# Designing a minibinder against a Pseudomonadota toxin

The target is a toxin from Pseudomonadota, or possibly one domain of it.

Target sequence: MGEFHLTPAALHDLENIWHYTAQQWGVAQAERYLEALNASFEDLAHAPLLAPACDDIRPGYRRHVVERHAVYYRVEVVTVIVVRVLHERMDTPRHL

Starting binder sequence: NDEDDEEDEEELRRLLRLFRRIVREARRFRRKHPDSPYHSFMREYEIFALSPIRKGDPNAARFFVKIFAKEVRAAKREQ

Folding the sequences together gives this model.
Amino acid sequence: MGEFHLTPAALHDLENIWHYTAQQWGVAQAERYLEALNASFEDLAHAPLLAPACDDIRPGYRRHVVERHAVYYRVEVVTVIVVRVLHERMDTPRHL
Amino acid sequence: NDEDDEEDEEELRRLLRLFRRIVREARRFRRKHPDSPYHSFMREYEIFALSPIRKGDPNAARFFVKIFAKEVRAAKREQ
Repeated sequence: MGEFHLTPAALHDLENIWHYTAQQWGVAQAERYLEALNASFEDLAHAPLLAPACDDIRPGYRRHVVERHAVYYRVEVVTVIVVRVLHERMDTPRHL
Repeated sequence: NDEDDEEDEEELRRLLRLFRRIVREARRFRRKHPDSPYHSFMREYEIFALSPIRKGDPNAARFFVKIFAKEVRAAKREQ
């Protein structure tokens, strides 16, 4: 029963990741990378509590690392809401 | 070269037809469910899916059109 939704901010994050990855390593790599991110969203939708809570960063959020990015999401009943997808070294409190 | 360009153009035409169908379904959903929280999500997904189609980028377009279609399907299931 797993569903996920991407907020507008998360969509913007994905667009930025696409362009950067395609510019640096080409379109084929950008496709593979974003499909890996999408697969992680599917995984989280099937097991929403898999990733640890990150209440010290933002109450109610969970953080799951995929490759070089952290997926920040919250769970509404059984639906995963992907709020941001940020580079893992980014200053997270400022960008949430 | 010419074959690759023709394949990209055909794929973009296909993605545009799919996009238009999804837009119609999203607008129908918004009319039927005026208080739904999914209205803003659907509008943003539409914007992100159209941009790469207009830019002639079939690979990005394919990814974002898929995400748009998924959101509309999920909203119709009445989560």

All structures and binding effects here are model predictions, so experiments might show something different.

## Trial 1: K66->I/K70->M

Our first parent, the design to beat, is the starting binder. On its helix 3, K66 forms a salt bridge with target E35, while K70 rests against target F4 and hydrogen-bonds to its backbone.

The K66->I/K70->M variant is predicted to be a weaker binder than the parent, and is dropped. It has no reliable placement on the target. Neither hydrophobic replacement can reproduce lysine's polar bonds, which may explain the loss, though we cannot apportion it between them.

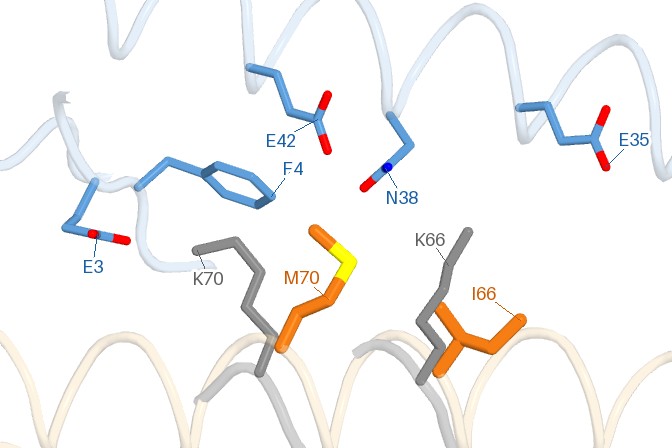
K66->I/K70->M near target F4 and E35, with old side chains in gray, new ones in orange and target residues in blue. Throughout, dashed lines are the polar contacts of just the one model drawn; some don't hold up in repeat predictions, and the text doesn't count them.

## Trial 2: F64->Y/I67->K

Also on helix 3, binder F64 lies against target L14 and E15, and binder I67 touches target L6.

When F64->Y/I67->K is introduced into the parent, predicted binding is weakened, so the parent stays. The new contacts are uncertain. Both swaps bring polar groups toward target leucines, where shedding water without gaining a bonding partner could be costly.

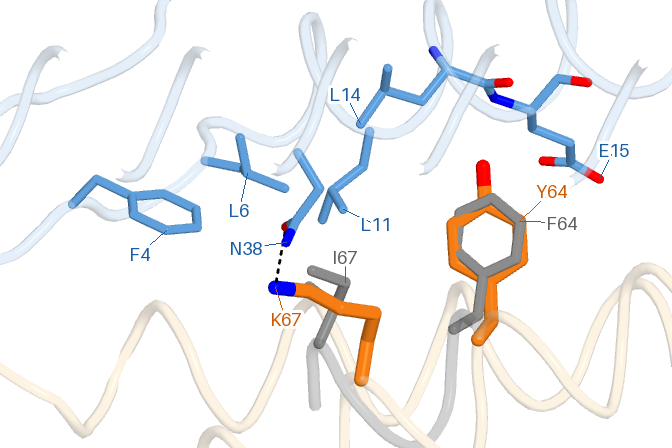
F64->Y/I67->K beside target L6, L14 and E15.

## Trial 3: K70->F

This swap changes only the helix 3 lysine that contacts F4, on a target strand.

Modelled binding of the target deteriorates after K70->F, and the swap is discarded. No dependable bound structure emerges. A ring might pack against target F4, but it cannot donate a hydrogen bond to the backbone, suggesting that lysine's charged tip matters here.

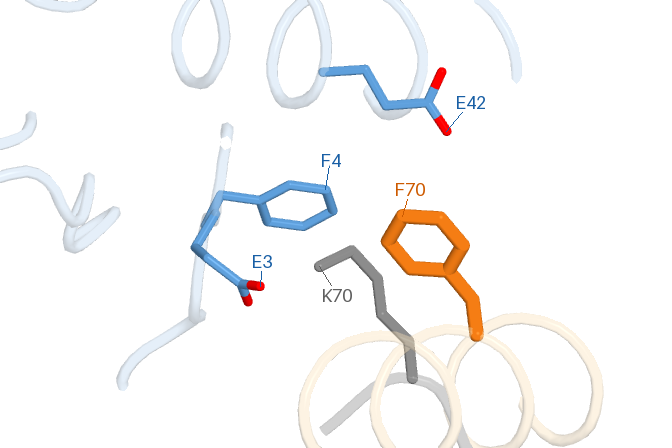
K70->F with target E3, F4 and E42.

## Trial 4: E44->T/E71->S

Binder E44, on helix 2, touches target P8. Binder E71, on helix 3, lies against target H5 and hydrogen-bonds to it.

When you put E44->T/E71->S into the binder, computed affinity for the target falls, so we keep the parent. How this variant would dock is unclear. Threonine and serine are polar but shorter than glutamate, and one or both may fail to reach across the interface.

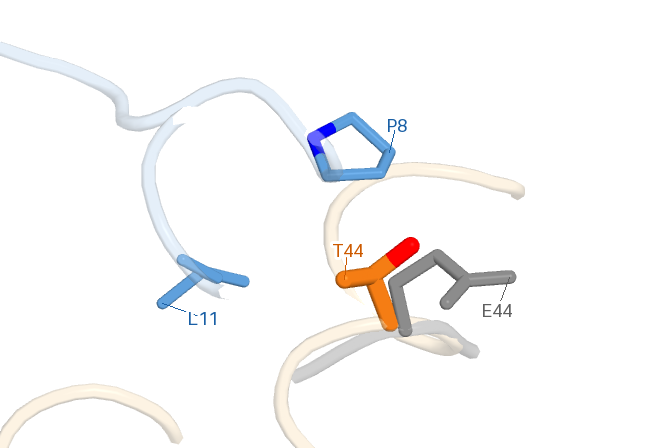
E44->T near target P8 and L11, with the variant laid onto the parent's pose.

## Trial 5: F48->L/F64->L

Both binder rings face the same target helix. From helix 2, F48 meets target L11, H12 and E15; from helix 3, F64 meets target L14 and E15.

The predicted affinity of the F48->L/F64->L variant, set against the parent, comes out behind, and neither swap is kept. Its contacts cannot be read with confidence. Since leucine is also hydrophobic, the likelier problem is shape or reach at one or both sites.

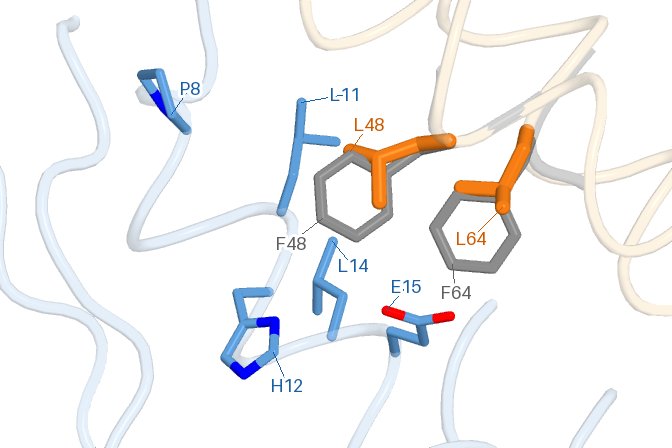
F48->L/F64->L overlaid on the parent's pose, with target L11, H12, L14 and E15.

## Trial 6: F64->L

Here the helix 3 swap is made alone, replacing the ring that touches target L14 and E15.

In the F64->L variant, the binder's modelled hold on the target is weaker, and the parent stands. The bound arrangement is again uncertain, but this swap suffices to worsen the prediction. Leucine's short, branched side chain may fit this surface poorly. The separate effect of F48->L remains unknown.

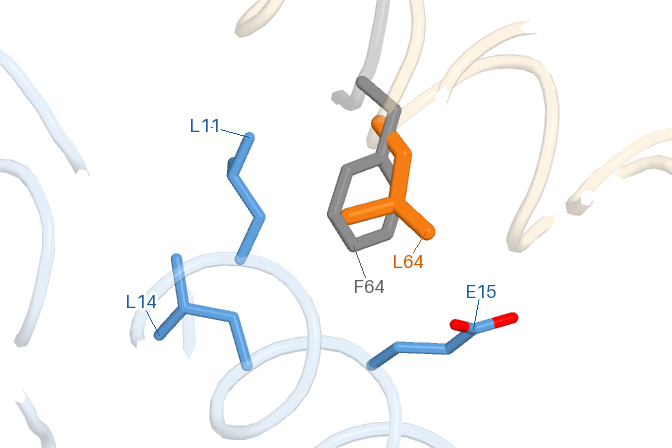
F64->L next to target L11, L14 and E15.

## Trial 7: F41->K/F48->Y

On binder helix 2, F41 rests on target P8, and F48 covers target L11, H12 and E15.

The F41->K/F48->Y variant is expected to bind more weakly than the parent and is set aside. Without a trustworthy complex, we can only suggest causes: lysine removes a flat surface well suited to proline, and tyrosine adds a hydroxyl that may lack room or a partner.

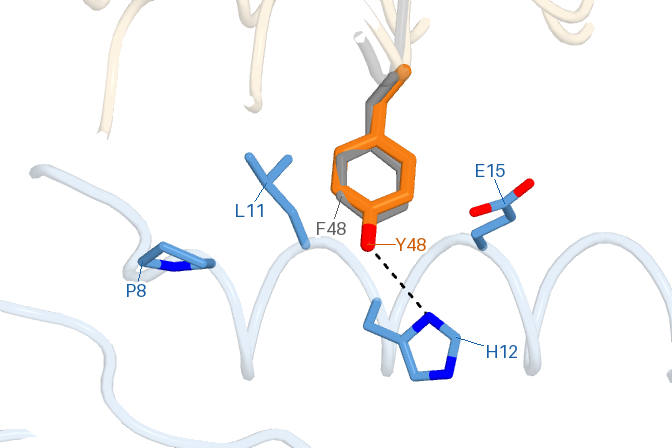
F48->Y with target P8, L11, H12 and E15.

## Trial 8: E44->M/F48->D

These positions lie a turn apart on binder helix 2, with E44 against target P8 and F48 against target L11, H12 and E15.

When E44->M/F48->D is introduced, computed binding is weakened, and the parent is retained. The variant finds no convincing pose. Aspartate would plausibly lose packing against target L11 and repel target E15, although the methionine may also contribute.

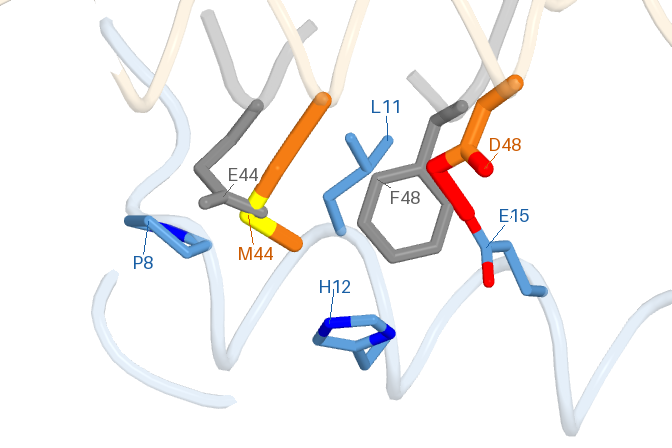
E44->M/F48->D facing target P8, L11, H12 and E15.

## Trial 9: F64->M/K70->R

Back on helix 3, binder F64 contacts target L14 and E15, while binder K70 touches target F4 and bonds to its backbone.

Predicted binding improves greatly after F64->M/K70->R, and this variant becomes the parent. Binder M64 lies against target E15 and W18, and R70 hydrogen-bonds to target N38. Elsewhere in the binder, F41 picks up target L6 and I81 and F63 picks up target W18, while F48 loses target H12 and I67 loses target L6.

Flexible, unbranched methionine may follow this surface better than a ring or leucine, and arginine keeps the positive charge while donating hydrogen bonds over a longer reach. The credit belongs to the pair, since neither swap is tested alone.

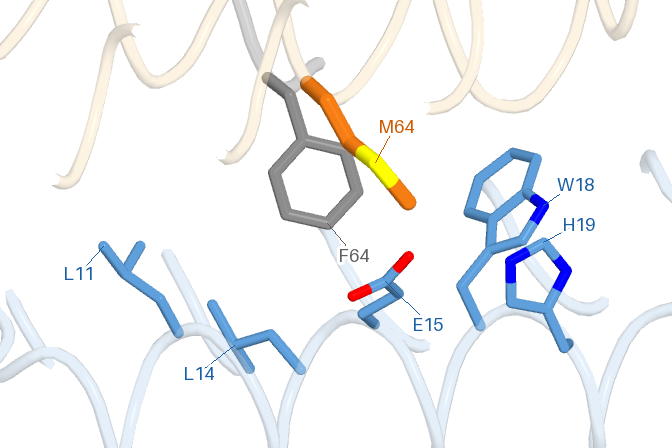
F64->M among target L14, E15 and W18.

## Trial 10: A74->L

Toward the end of binder helix 3, the small A74 sits against target E3.

When you put A74->L into the binder, predicted affinity falls sharply, so alanine stays. L74 only grazes target E3 and F4, and binder F41 loses its contact with target L6. The added bulk apparently buys no useful packing and may nudge the binder out of position.

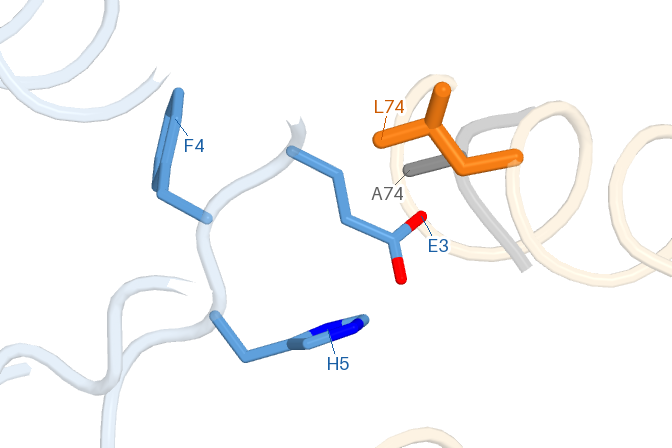
A74->L beside target E3, F4 and H5.

## Trial 11: E71->D

Binder E71, on helix 3, both touches and hydrogen-bonds to target H5. Aspartate keeps its charge but is one methylene shorter.

Set against the parent, the computed affinity of the E71->D variant comes out far behind, and the swap is rejected. No reliable contacts can be assigned. Because charge is conserved, the likely lesson is geometric: the carboxylate needs glutamate's length to meet the histidine.

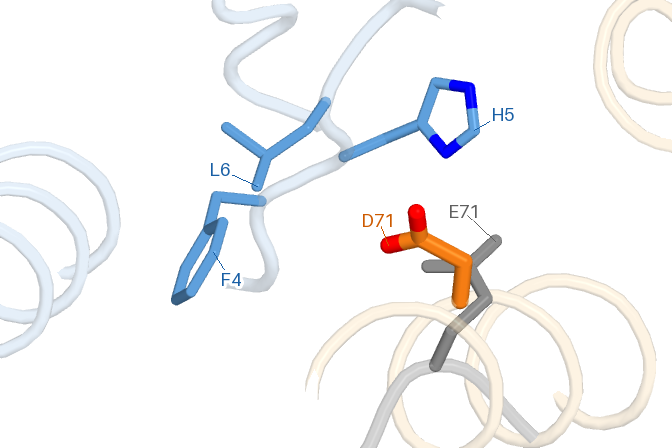
E71->D near target F4, H5 and L6.

## Trial 12: R70->F

In the current parent, R70 reaches from helix 3 to hydrogen-bond with target N38.

In the R70->F variant, the binder's predicted hold is much weaker, so arginine remains. The model cannot place the variant with confidence. As in trial 3, phenylalanine removes both a hydrogen-bond donor and a positive charge, and either loss could matter.

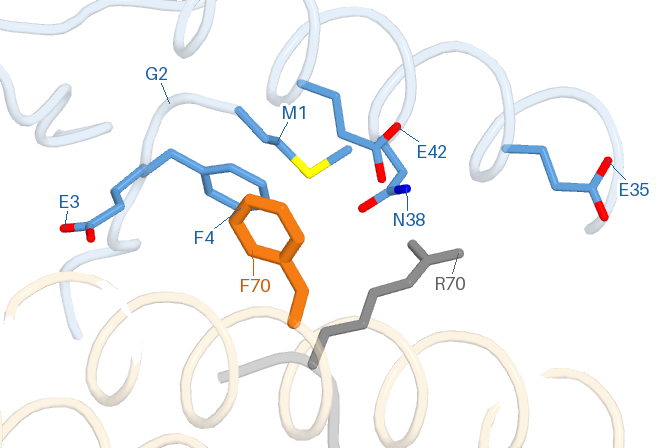
R70->F with target E3, F4, N38 and E42.

## Trial 13: F41->Y/F48->M

On the parent's helix 2, F41 now touches target H5, L6 and I81, and F48 touches target L11 and E15.

The F41->Y/F48->M variant is predicted to be a stronger binder than the parent and replaces it. Binder Y41 gives up target I81 and runs along target H5, L6, T7 and P8, while M48 covers target L11, H12 and E15. Binder E78 gains a hydrogen bond to target T79. In exchange, binder K55 loses a salt bridge with target E15, and binder F63 and M64 leave target W18.

Keeping a ring at 41 and a pliable hydrophobic chain at 48 may let helix 2 settle more closely, but their contributions cannot be separated.

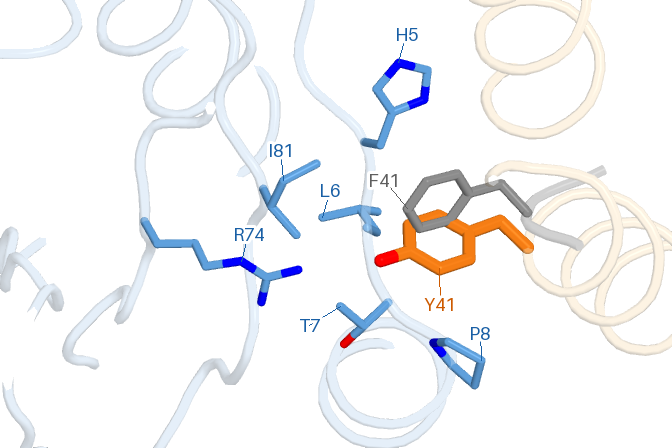
F41->Y with target H5, L6, T7, P8 and I81.

## Trial 14: Y41->R/E71->Y

Binder Y41, on helix 2, follows the target from H5 to P8. Binder E71, on helix 3, hydrogen-bonds to that same H5.

When Y41->R/E71->Y is introduced into the parent, modelled binding is severely weakened, and both swaps are dropped. The complex is too uncertain to inspect. Losing the ring at 41, the carboxylate at 71, or both could loosen the grip around target H5; trial 11 already suggests that position 71 is sensitive.

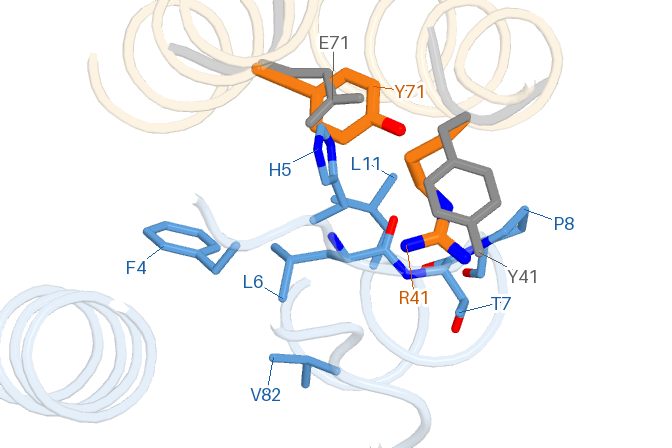
Y41->R/E71->Y laid onto the parent's pose, near target H5, L6, T7 and P8.

## Trial 15: A60->L

Early in binder helix 3, A60 touches target W18.

Computed binding of the target improves after A60->L, making this variant the parent. L60 contacts the same tryptophan, so no new partner explains the gain. Leucine probably covers more of the broad indole ring than a methyl group can. Compare trial 10, where the same substitution faces a glutamate: the value of bulk depends on what lies opposite.

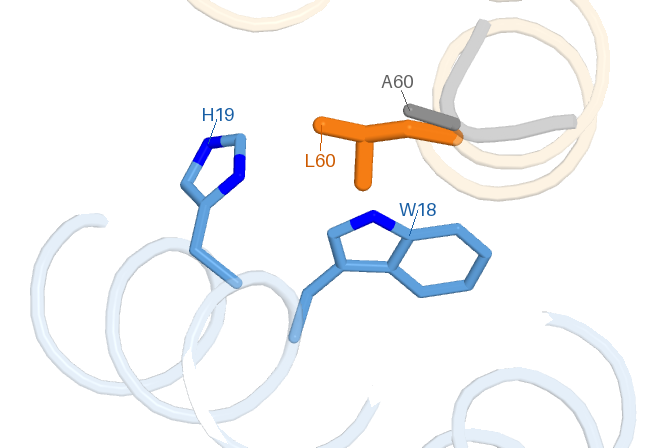
A60->L beside target W18 and H19.

## Trial 16: N59->Q/M64->F

On binder helix 3, N59 nestles among target W18, V27 and E31, and M64 touches target E15.

When you put N59->Q/M64->F into the binder, expected affinity falls steeply, and the parent is kept. No credible docking is obtained. Glutamine may be too long for its niche, or the restored ring too rigid. The result is consistent with methionine helping in trial 9, but does not prove it.

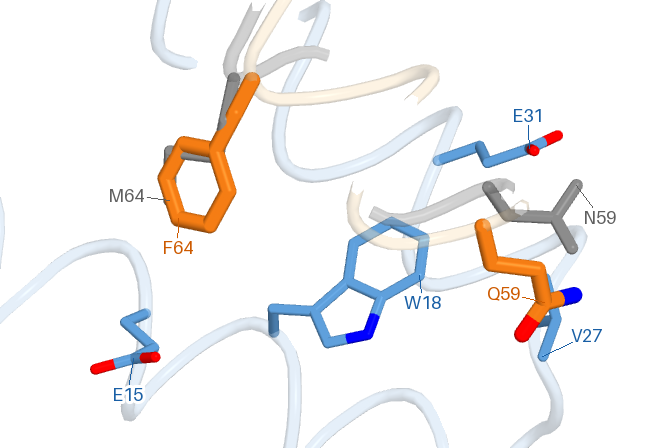
N59->Q/M64->F overlaid on the parent's pose, with target E15, W18, V27 and E31.

## Trial 17: D5->E/E44->D

Binder D5, on helix 1, has no consistent contact with the target. Binder E44, on helix 2, now lies against target P8 and L11 and hydrogen-bonds to target H12.

The predicted affinity of the D5->E/E44->D variant comes out behind that of the parent, which stays. Binder E5 still finds no lasting partner, and D44 keeps only target P8. Binder Y41 loses target L6 and T7, while binder E78 loses a hydrogen bond to target H5 and approaches the like-charged target E3. Binder K55 regains its salt bridge with target E15. The shorter reach at 44 is the likelier cause, though it is not isolated.

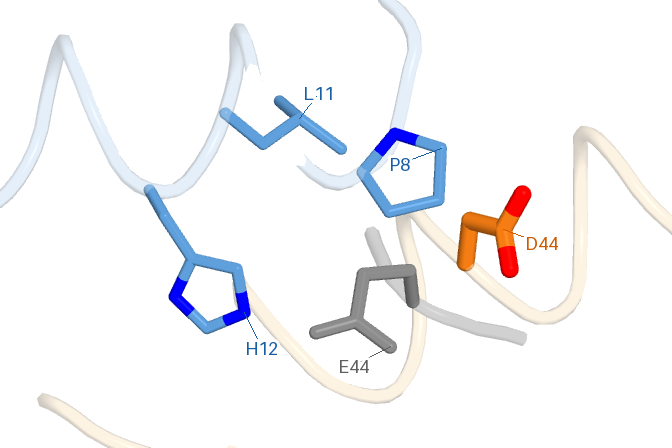
E44->D facing target P8, L11 and H12.

## What this target wants from a binder

The best design is the trial 15 variant, which carries F41->Y/F48->M/A60->L/F64->M/K70->R and is predicted to bind far better than the start, with a confidently modelled interface.

Final binder sequence: NDEDDEEDEEELRRLLRLFRRIVREARRFRRKHPDSPYHSYMREYEIMALSPIRKGDPNLARFMVKIFAREVRAAKREQ

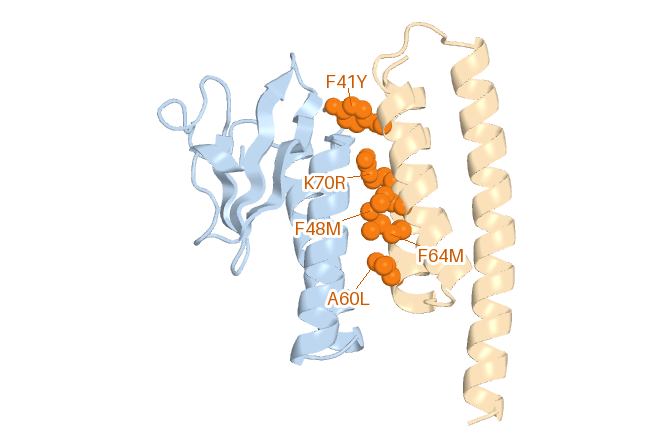
The whole final complex, with the target in pale blue, the binder in pale orange and side chains that differ from the start as orange spheres.

Along the target helix bearing L11, E15 and W18, the predictions favor hydrophobic side chains of the appropriate shape. Leucine at binder position 60 is the only gain shown by a single swap. Methionines at 48 and 64 are each favored as part of a pair, as is tyrosine at 41, lying along target H5 to P8.

Near the target's first strand and the start of the following helix, they favor long polar side chains: arginine at binder 70, which bonds to the backbone of target F4 in the final model, glutamate at 71 for target H5, and probably glutamate at 44 for target H12. Binder position 74 appears best kept small.

Other contacts support the modelled interface without having been tested singly. Binder Y45 hydrogen-bonds to the backbone of target L6, binder N59 sits against target W18, and binder F63 against target L34. Binder R62, K66 and R77 form salt bridges with target E31, E35 and E3, respectively.

In the binder, the predictions argue against phenylalanine at 70, a shortened acid at 71, and leucine at 64 or 74. Paired swaps also caution, less firmly, against shortening 44 or placing charges at the packing positions 41, 48 and 67.